Q: The target is an anti-sigma factor antagonist from Micromonosporaceae: MSLFMERASTPQATHEVEVLPDAVRVSLAGEFDLMTEQDLTTWLVGAIEAHPGRPVEVDMDRVTFLDSSGIRVLLSAHGLAARHGGSFRLTRASGMVREVLDIVDVYAFLSGEGDGGEAGPLAV

The starting minibinder is: SLTLEEKKRRLAIHYKFFELVMDEGYSEEDAIEAVAEALGEDPEDIYEELLSQPYTYRQAEVLFYAFQ

Predicted starting complex, target first:
């Protein structure tokens, strides 16, 4: 009994998926870095492929850490959604997470706030 | 609103402070003095900046290298 390794009570990152009339909402929580890169990829690709052609809305309200590996996944998922005839946008990024997205100049692109701005983050 | 140059300065203070303390074994006081000397600034201004933003080391590192 005491030889069972105690699992951390909270995973580093989690997600929930809601299928709404006008969008598929993926709500992310926690910290997204190299340790969660595969999980994040699986979650976003899964939501996009299960609902081709649908707008995917990624709610970042409960995300507390994001680095280059997480940003790379978000950018890749954005392109994947477009290839499946849908769309992809972030909502409610805040704190350090919003800061990193603003510094690397991808928030407008990933959130859809820069609809008239065509320079994608990888193009600039 | 901060200028781009001022945002970079702020993040460099946090990142370099953590590097000296966590990786190079400096005391916090010595790290503050070293950062202040490198920037030509008053150590009290460095201390106040560190208190104003409670970044973790990993947050400061990510934000600092995002400007690179």

A: All structures and effects on binding discussed here are computed, not measured.

Q: The first variant puts arginine in place of binder Leu51, histidine in place of Gln59 and alanine in place of Val62. Leu51 has no stable contact; the others touch target Phe65 and Met96, and Val62 also meets Asp67. Hypothetically, is binding worse or better?

A: Far worse, by prediction. No reliable bound arrangement emerges, so no single edit can be blamed.

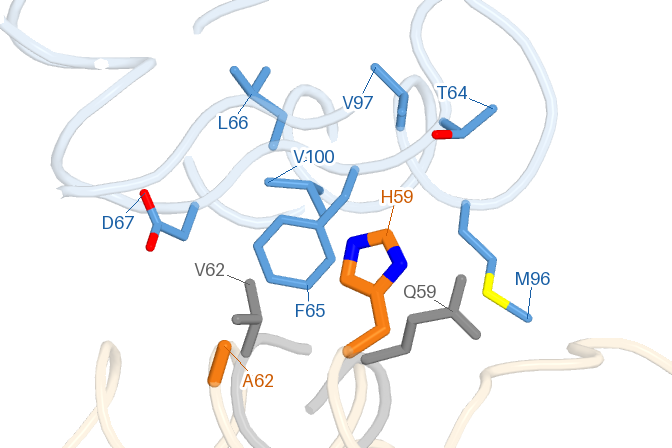
Histidine replacing Gln59 and alanine replacing Val62 near target Phe65 and Met96, with old side chains gray, new ones orange and target residues blue. Throughout, dashed lines are the polar contacts of just the one model drawn; the text follows the consensus of the predictions, so the two can differ.

Q: Binder Arg58 forms salt bridges with target Glu31 and Asp33, while Leu63 rests on target Met96, Glu99 and Val100. Should I expect asparagine in place of Arg58, leucine in place of Val62 and glutamate in place of Leu63 to leave binding intact, or change it?

A: Expect a large change for the worse, with no dependable placement. Removing a positive charge and adding a negative one probably suits this acidic surface poorly.

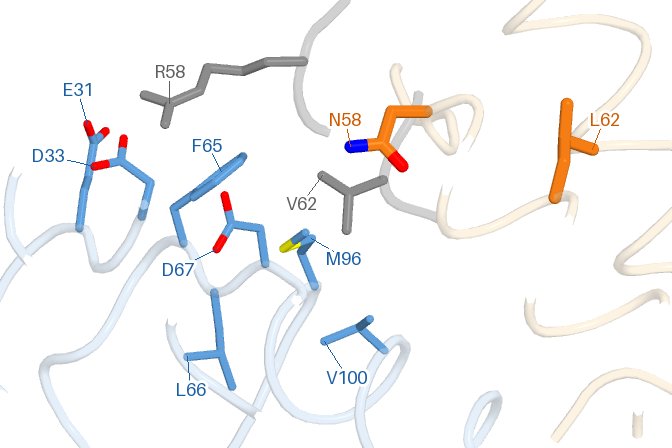
Leucine replacing Val62 and asparagine replacing Arg58, overlaid near target Glu31, Asp33 and Phe65.

Q: Next come glutamate in place of Ala38, tyrosine in place of Phe64 and leucine in place of Phe67. Only Phe67 steadily touches the target, at Ile103. In what direction, if any, does binding move?

A: Upward, in the model, making this the parent sequence. Leu67 keeps the Ile103 contact, binder Ala66 loses it, and Glu38 and Tyr64 form no lasting contacts. That leaves the gain unexplained.

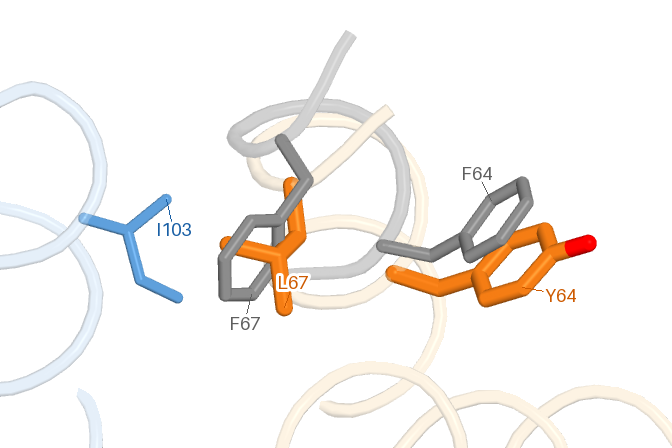
Leucine replacing Phe67 and tyrosine replacing Phe64, with target Ile103.

Q: Binder Tyr55, in a loop, lies against target Glu99 and hydrogen-bonds to it. Rate phenylalanine in its place.

A: Very harmful, most likely; the predicted complex becomes uncertain. Phenylalanine lacks only the hydroxyl, which suggests that the hydrogen bond matters.

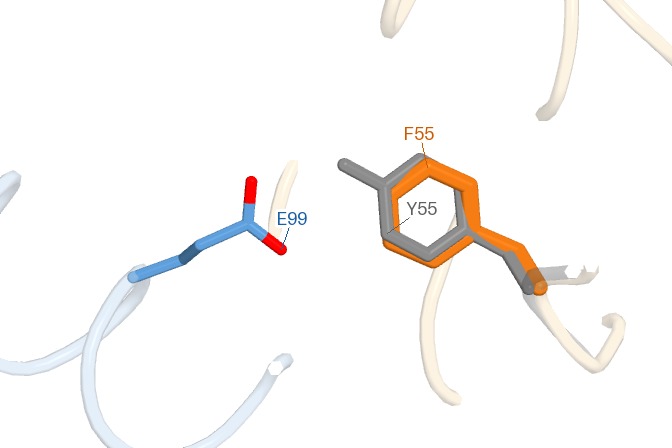
Phenylalanine replacing Tyr55, overlaid near target Glu99.

Q: Take asparagine in place of Pro54, serine in place of Gln59 and threonine in place of Val62. Pro54 has no regular partner, Gln59 now hydrogen-bonds to target Thr64's backbone, and Val62 touches target Phe65, Asp67 and Met96. Is binding preserved, improved or reduced?

A: Greatly reduced, by prediction, without a convincing fit. Serine may be too short to reach that backbone, though its effect is not isolated.

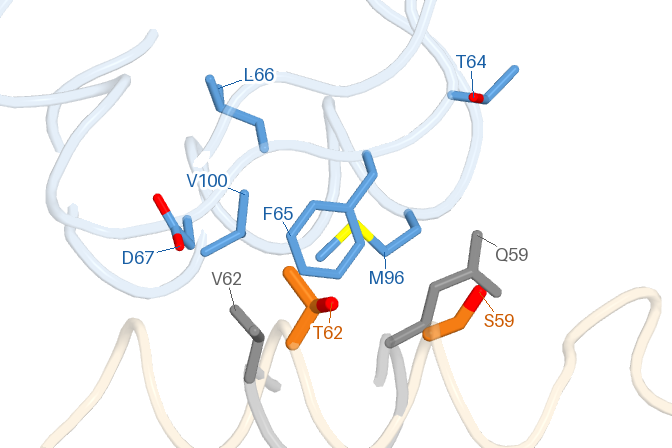
Threonine replacing Val62 and serine replacing Gln59, overlaid near target Thr64, Phe65 and Met96.

Q: Could you check whether histidine in place of Tyr55, leucine in place of Arg58 and aspartate in place of Leu63 give the target a stronger partner? All three old residues touch acidic target side chains.

A: No, a far weaker one is predicted, with no clear placement. Leucine cannot form salt bridges, and aspartate may repel target Glu99.

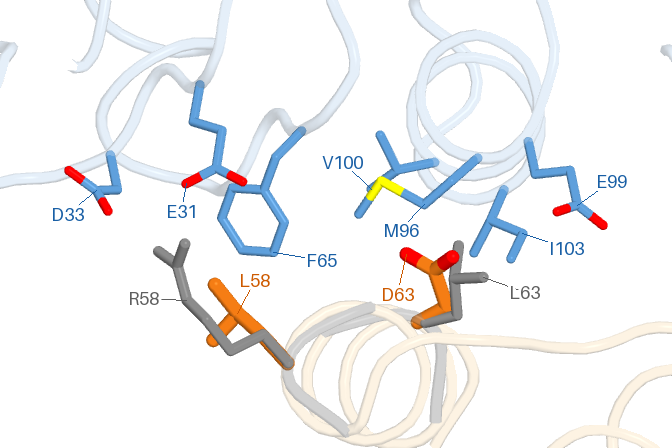
Leucine replacing Arg58 and aspartate replacing Leu63, overlaid near target Glu31, Asp33 and Glu99.

Q: Leu11, in the binder's first helix, just grazes target Ile103. Would tyrosine in its place make binding worse or better?

A: Better, as modelled, and this becomes the parent sequence. Tyr11 leans on Ile103 and hydrogen-bonds to target Glu99, probably helped by its longer reach and hydroxyl. Binder Val62 also picks up target Val100, and Ala66 regains Ile103.

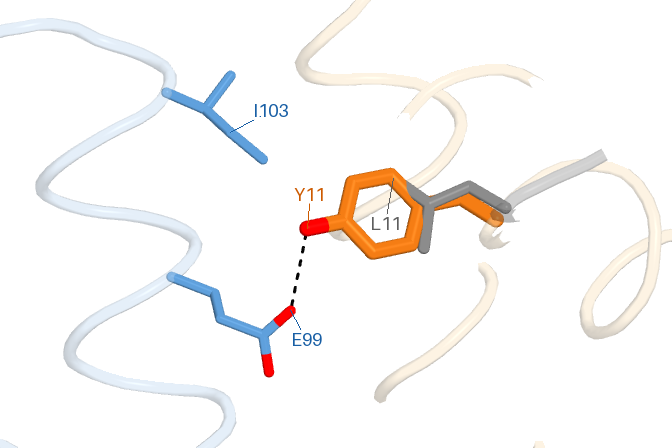
Tyrosine replacing Leu11 near target Glu99 and Ile103.

Q: Binder Ala66 and Leu67 both touch target Ile103. Should tyrosine in place of Ala66 and valine in place of Leu67 leave binding intact, or change it?

A: The predicted change is for the worse. Tyr66 hydrogen-bonds to target Ser68 and meets Val100 and Val104, but Val67 scarcely reaches Ile103, and binder Val62 loses target Asp67 and Val100. The new contacts apparently fail to repay the lost packing.

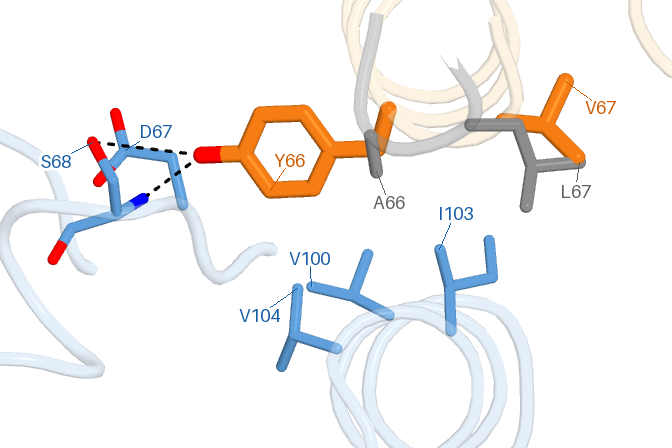
Tyrosine replacing Ala66 and valine replacing Leu67 near target Ser68, Ile103 and Val104.

Q: Which way, if any, does binding move with tyrosine in place of Leu63, which sits against target Met96, Glu99 and Val100?

A: Sharply downward, in the model. Tyr63 trades target Val100 for Ile103, while binder Tyr55 and Gln59 lose their hydrogen bonds. The larger ring may push these neighbours out of position.

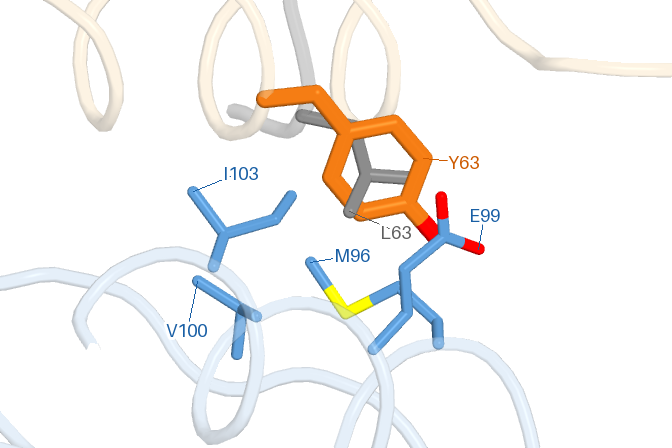
Tyrosine replacing Leu63 near target Met96, Glu99, Val100 and Ile103.

Q: Rate tyrosine in place of Ser1, lysine in place of Arg58 and lysine in place of Ala66. Ser1 has no stable contact, Arg58 pairs with target Glu31 and Asp33, and Ala66 touches target Ile103.

A: Very harmful, by prediction. Lys58 keeps the salt bridges and Tyr1 stays unengaged. Lys66 reaches target Ser68 and Val104, but binder Val62 again loses target Asp67 and Val100. Bulk at position 66 is a plausible, unproven cause.

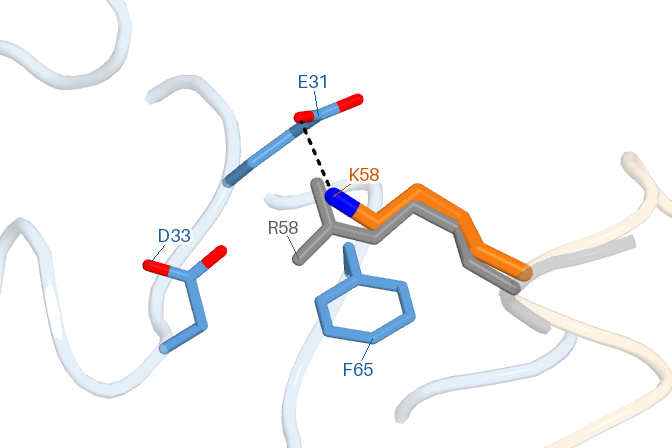
Lysine replacing Arg58 near target Glu31, Asp33 and Phe65.

Q: Returning to the residues facing target Glu99, Glu31 and Asp33, is binding preserved, improved or reduced with isoleucine in place of Tyr55, valine in place of Arg58 and phenylalanine in place of Leu63?

A: Much reduced, as computed, with no trustworthy complex. These hydrophobic side chains cannot supply the hydrogen bond or salt bridges, which likely contributes.

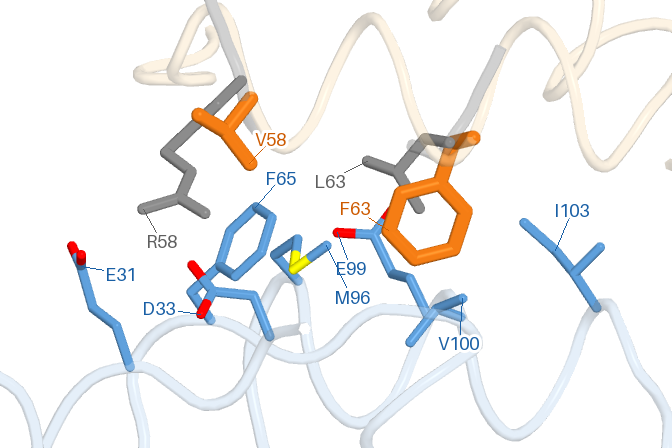
Phenylalanine replacing Leu63 and valine replacing Arg58, overlaid near target Glu31, Asp33 and Met96.

Q: Binder Val62 touches target Phe65, Asp67, Met96 and Val100. Does alanine in its place make a stronger partner than the parent sequence?

A: No, a weaker one is expected. Ala62 retains only Phe65, which binder Gln59 stops touching. Alanine seems too small to fill the space.

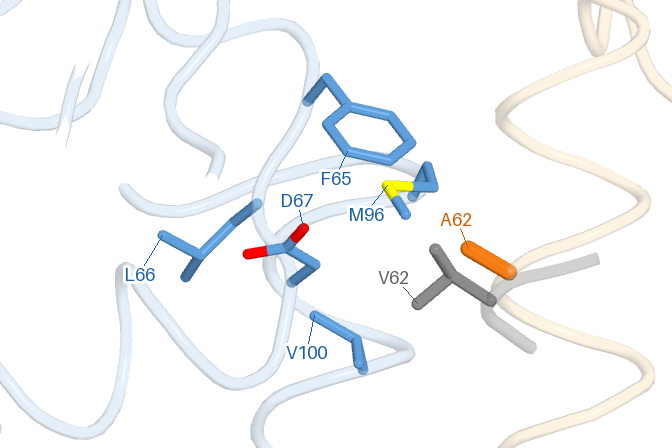
Alanine replacing Val62 near target Phe65, Asp67, Met96 and Val100.

Q: Would methionine in place of that same Val62, with isoleucine in place of the salt-bridging Arg58, make binding worse or better?

A: Far worse, in the model, and the binder's placement is unresolved. The lost charge may be responsible, or methionine may crowd the site.

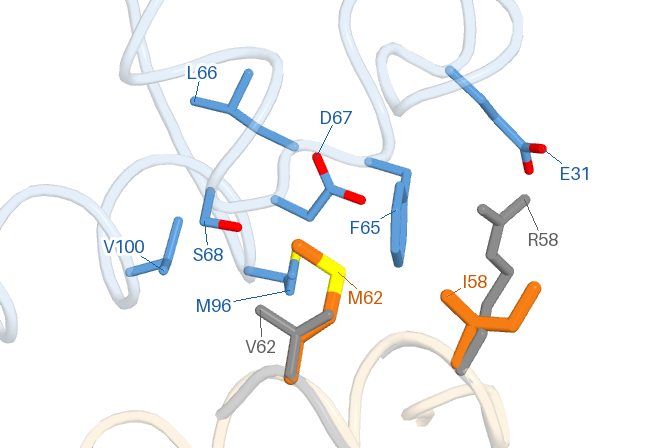
Methionine replacing Val62 and isoleucine replacing Arg58, overlaid near target Glu31, Phe65 and Met96.

Q: Consider asparagine in place of Gln59, phenylalanine in place of Tyr64 and arginine in place of Gln68. Only Gln59 consistently contacts the target, at Thr64, Phe65 and Met96. Should I expect binding to stay intact, or change?

A: Expect it to change greatly for the worse, with no reliable fit. The shorter amide may miss the target's backbone, although the other edits could contribute.

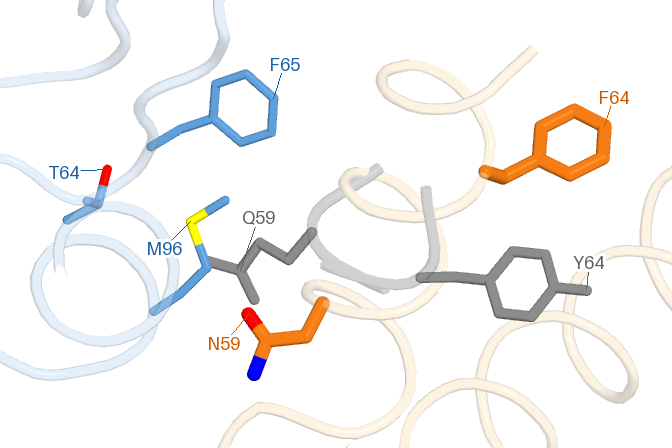
Asparagine replacing Gln59 and phenylalanine replacing Tyr64, overlaid with target Thr64, Phe65 and Met96.

Q: Where does binding move with tryptophan in place of the unengaged Ser1, isoleucine in place of the salt-bridging Arg58 and tyrosine in place of Leu67, which touches target Ile103?

A: Steeply downward, by prediction. No credible arrangement appears, as in every variant lacking a positive charge at position 58, though that edit never comes alone.

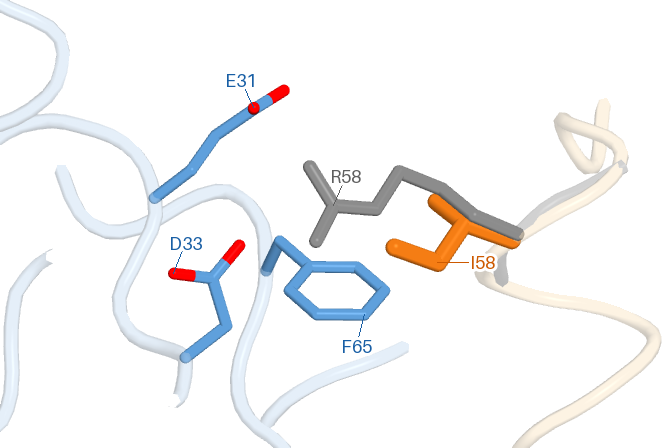
Isoleucine replacing Arg58, overlaid near target Glu31, Asp33 and Phe65.

Q: Rate threonine in place of Val62 and alanine in place of Leu67. Val62 covers the patch around target Phe65 and Val100, and Leu67 meets target Ile103.

A: Beneficial, the prediction says, so both edits are kept. Thr62 holds target Phe65, Asp67 and Met96 but not Val100; Ala67 keeps Ile103, which binder Ala66 releases. The binder shifts, bringing its Phe17 against target Phe4 and its Glu28 into a hydrogen bond with target Ser2. That wider footprint may explain the gain, but neither edit can be credited alone.

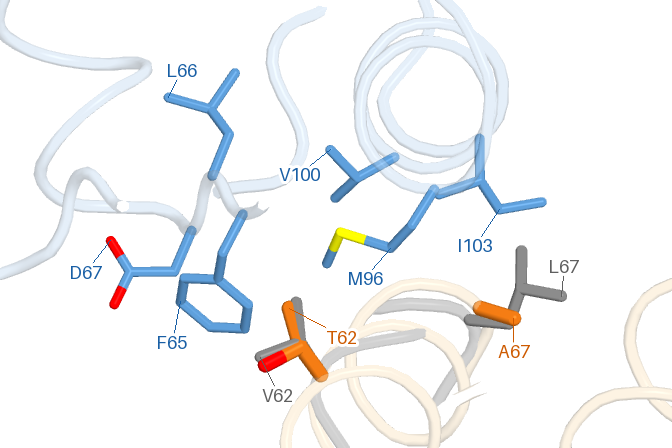
Threonine replacing Val62 and alanine replacing Leu67 near target Phe65, Met96 and Ile103, with the old binder overlaid on the new pose.

Q: Which variant is best overall?

A: That one, with predicted binding far better than the start's. It carries Tyr11, Glu38, Thr62, Tyr64 and Ala67: SLTLEEKKRRYAIHYKFFELVMDEGYSEEDAIEAVAEELGEDPEDIYEELLSQPYTYRQAETLYYAAQ

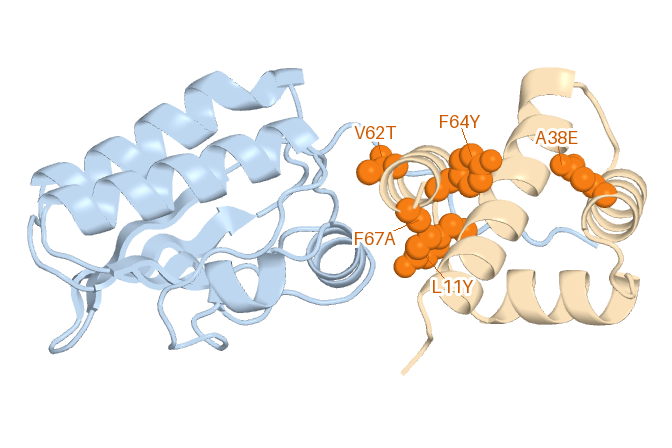
The final complex, with the target pale blue, the binder pale orange and side chains that differ from the start as orange spheres.

Q: What does this target want from a binder?

A: The predictions favor an interface built on the binder's fourth helix and the loop before it. Arg58 supplies positive charge for target Glu31 and Asp33, Gln59 reaches target Thr64's backbone, and Tyr55, joined by Tyr11 from the first helix, hydrogen-bonds to target Glu99.

For packing, they favor modest side chains: valine or threonine at position 62 against target Phe65, leucine at 63 against target Met96 and Val100, alanine at 66, and leucine or alanine at 67 beside target Ile103. The best variant also covers target Ser2, Leu3 and Phe4 using binder Phe17, Glu28, Tyr47, Leu50 and Leu51.

Single edits argue against phenylalanine at 55, alanine at 62 and tyrosine at 63. Combined edits suggest, less firmly, avoiding a neutral residue at 58, a shorter one at 59, an acidic one at 63 or a bulky one at 66.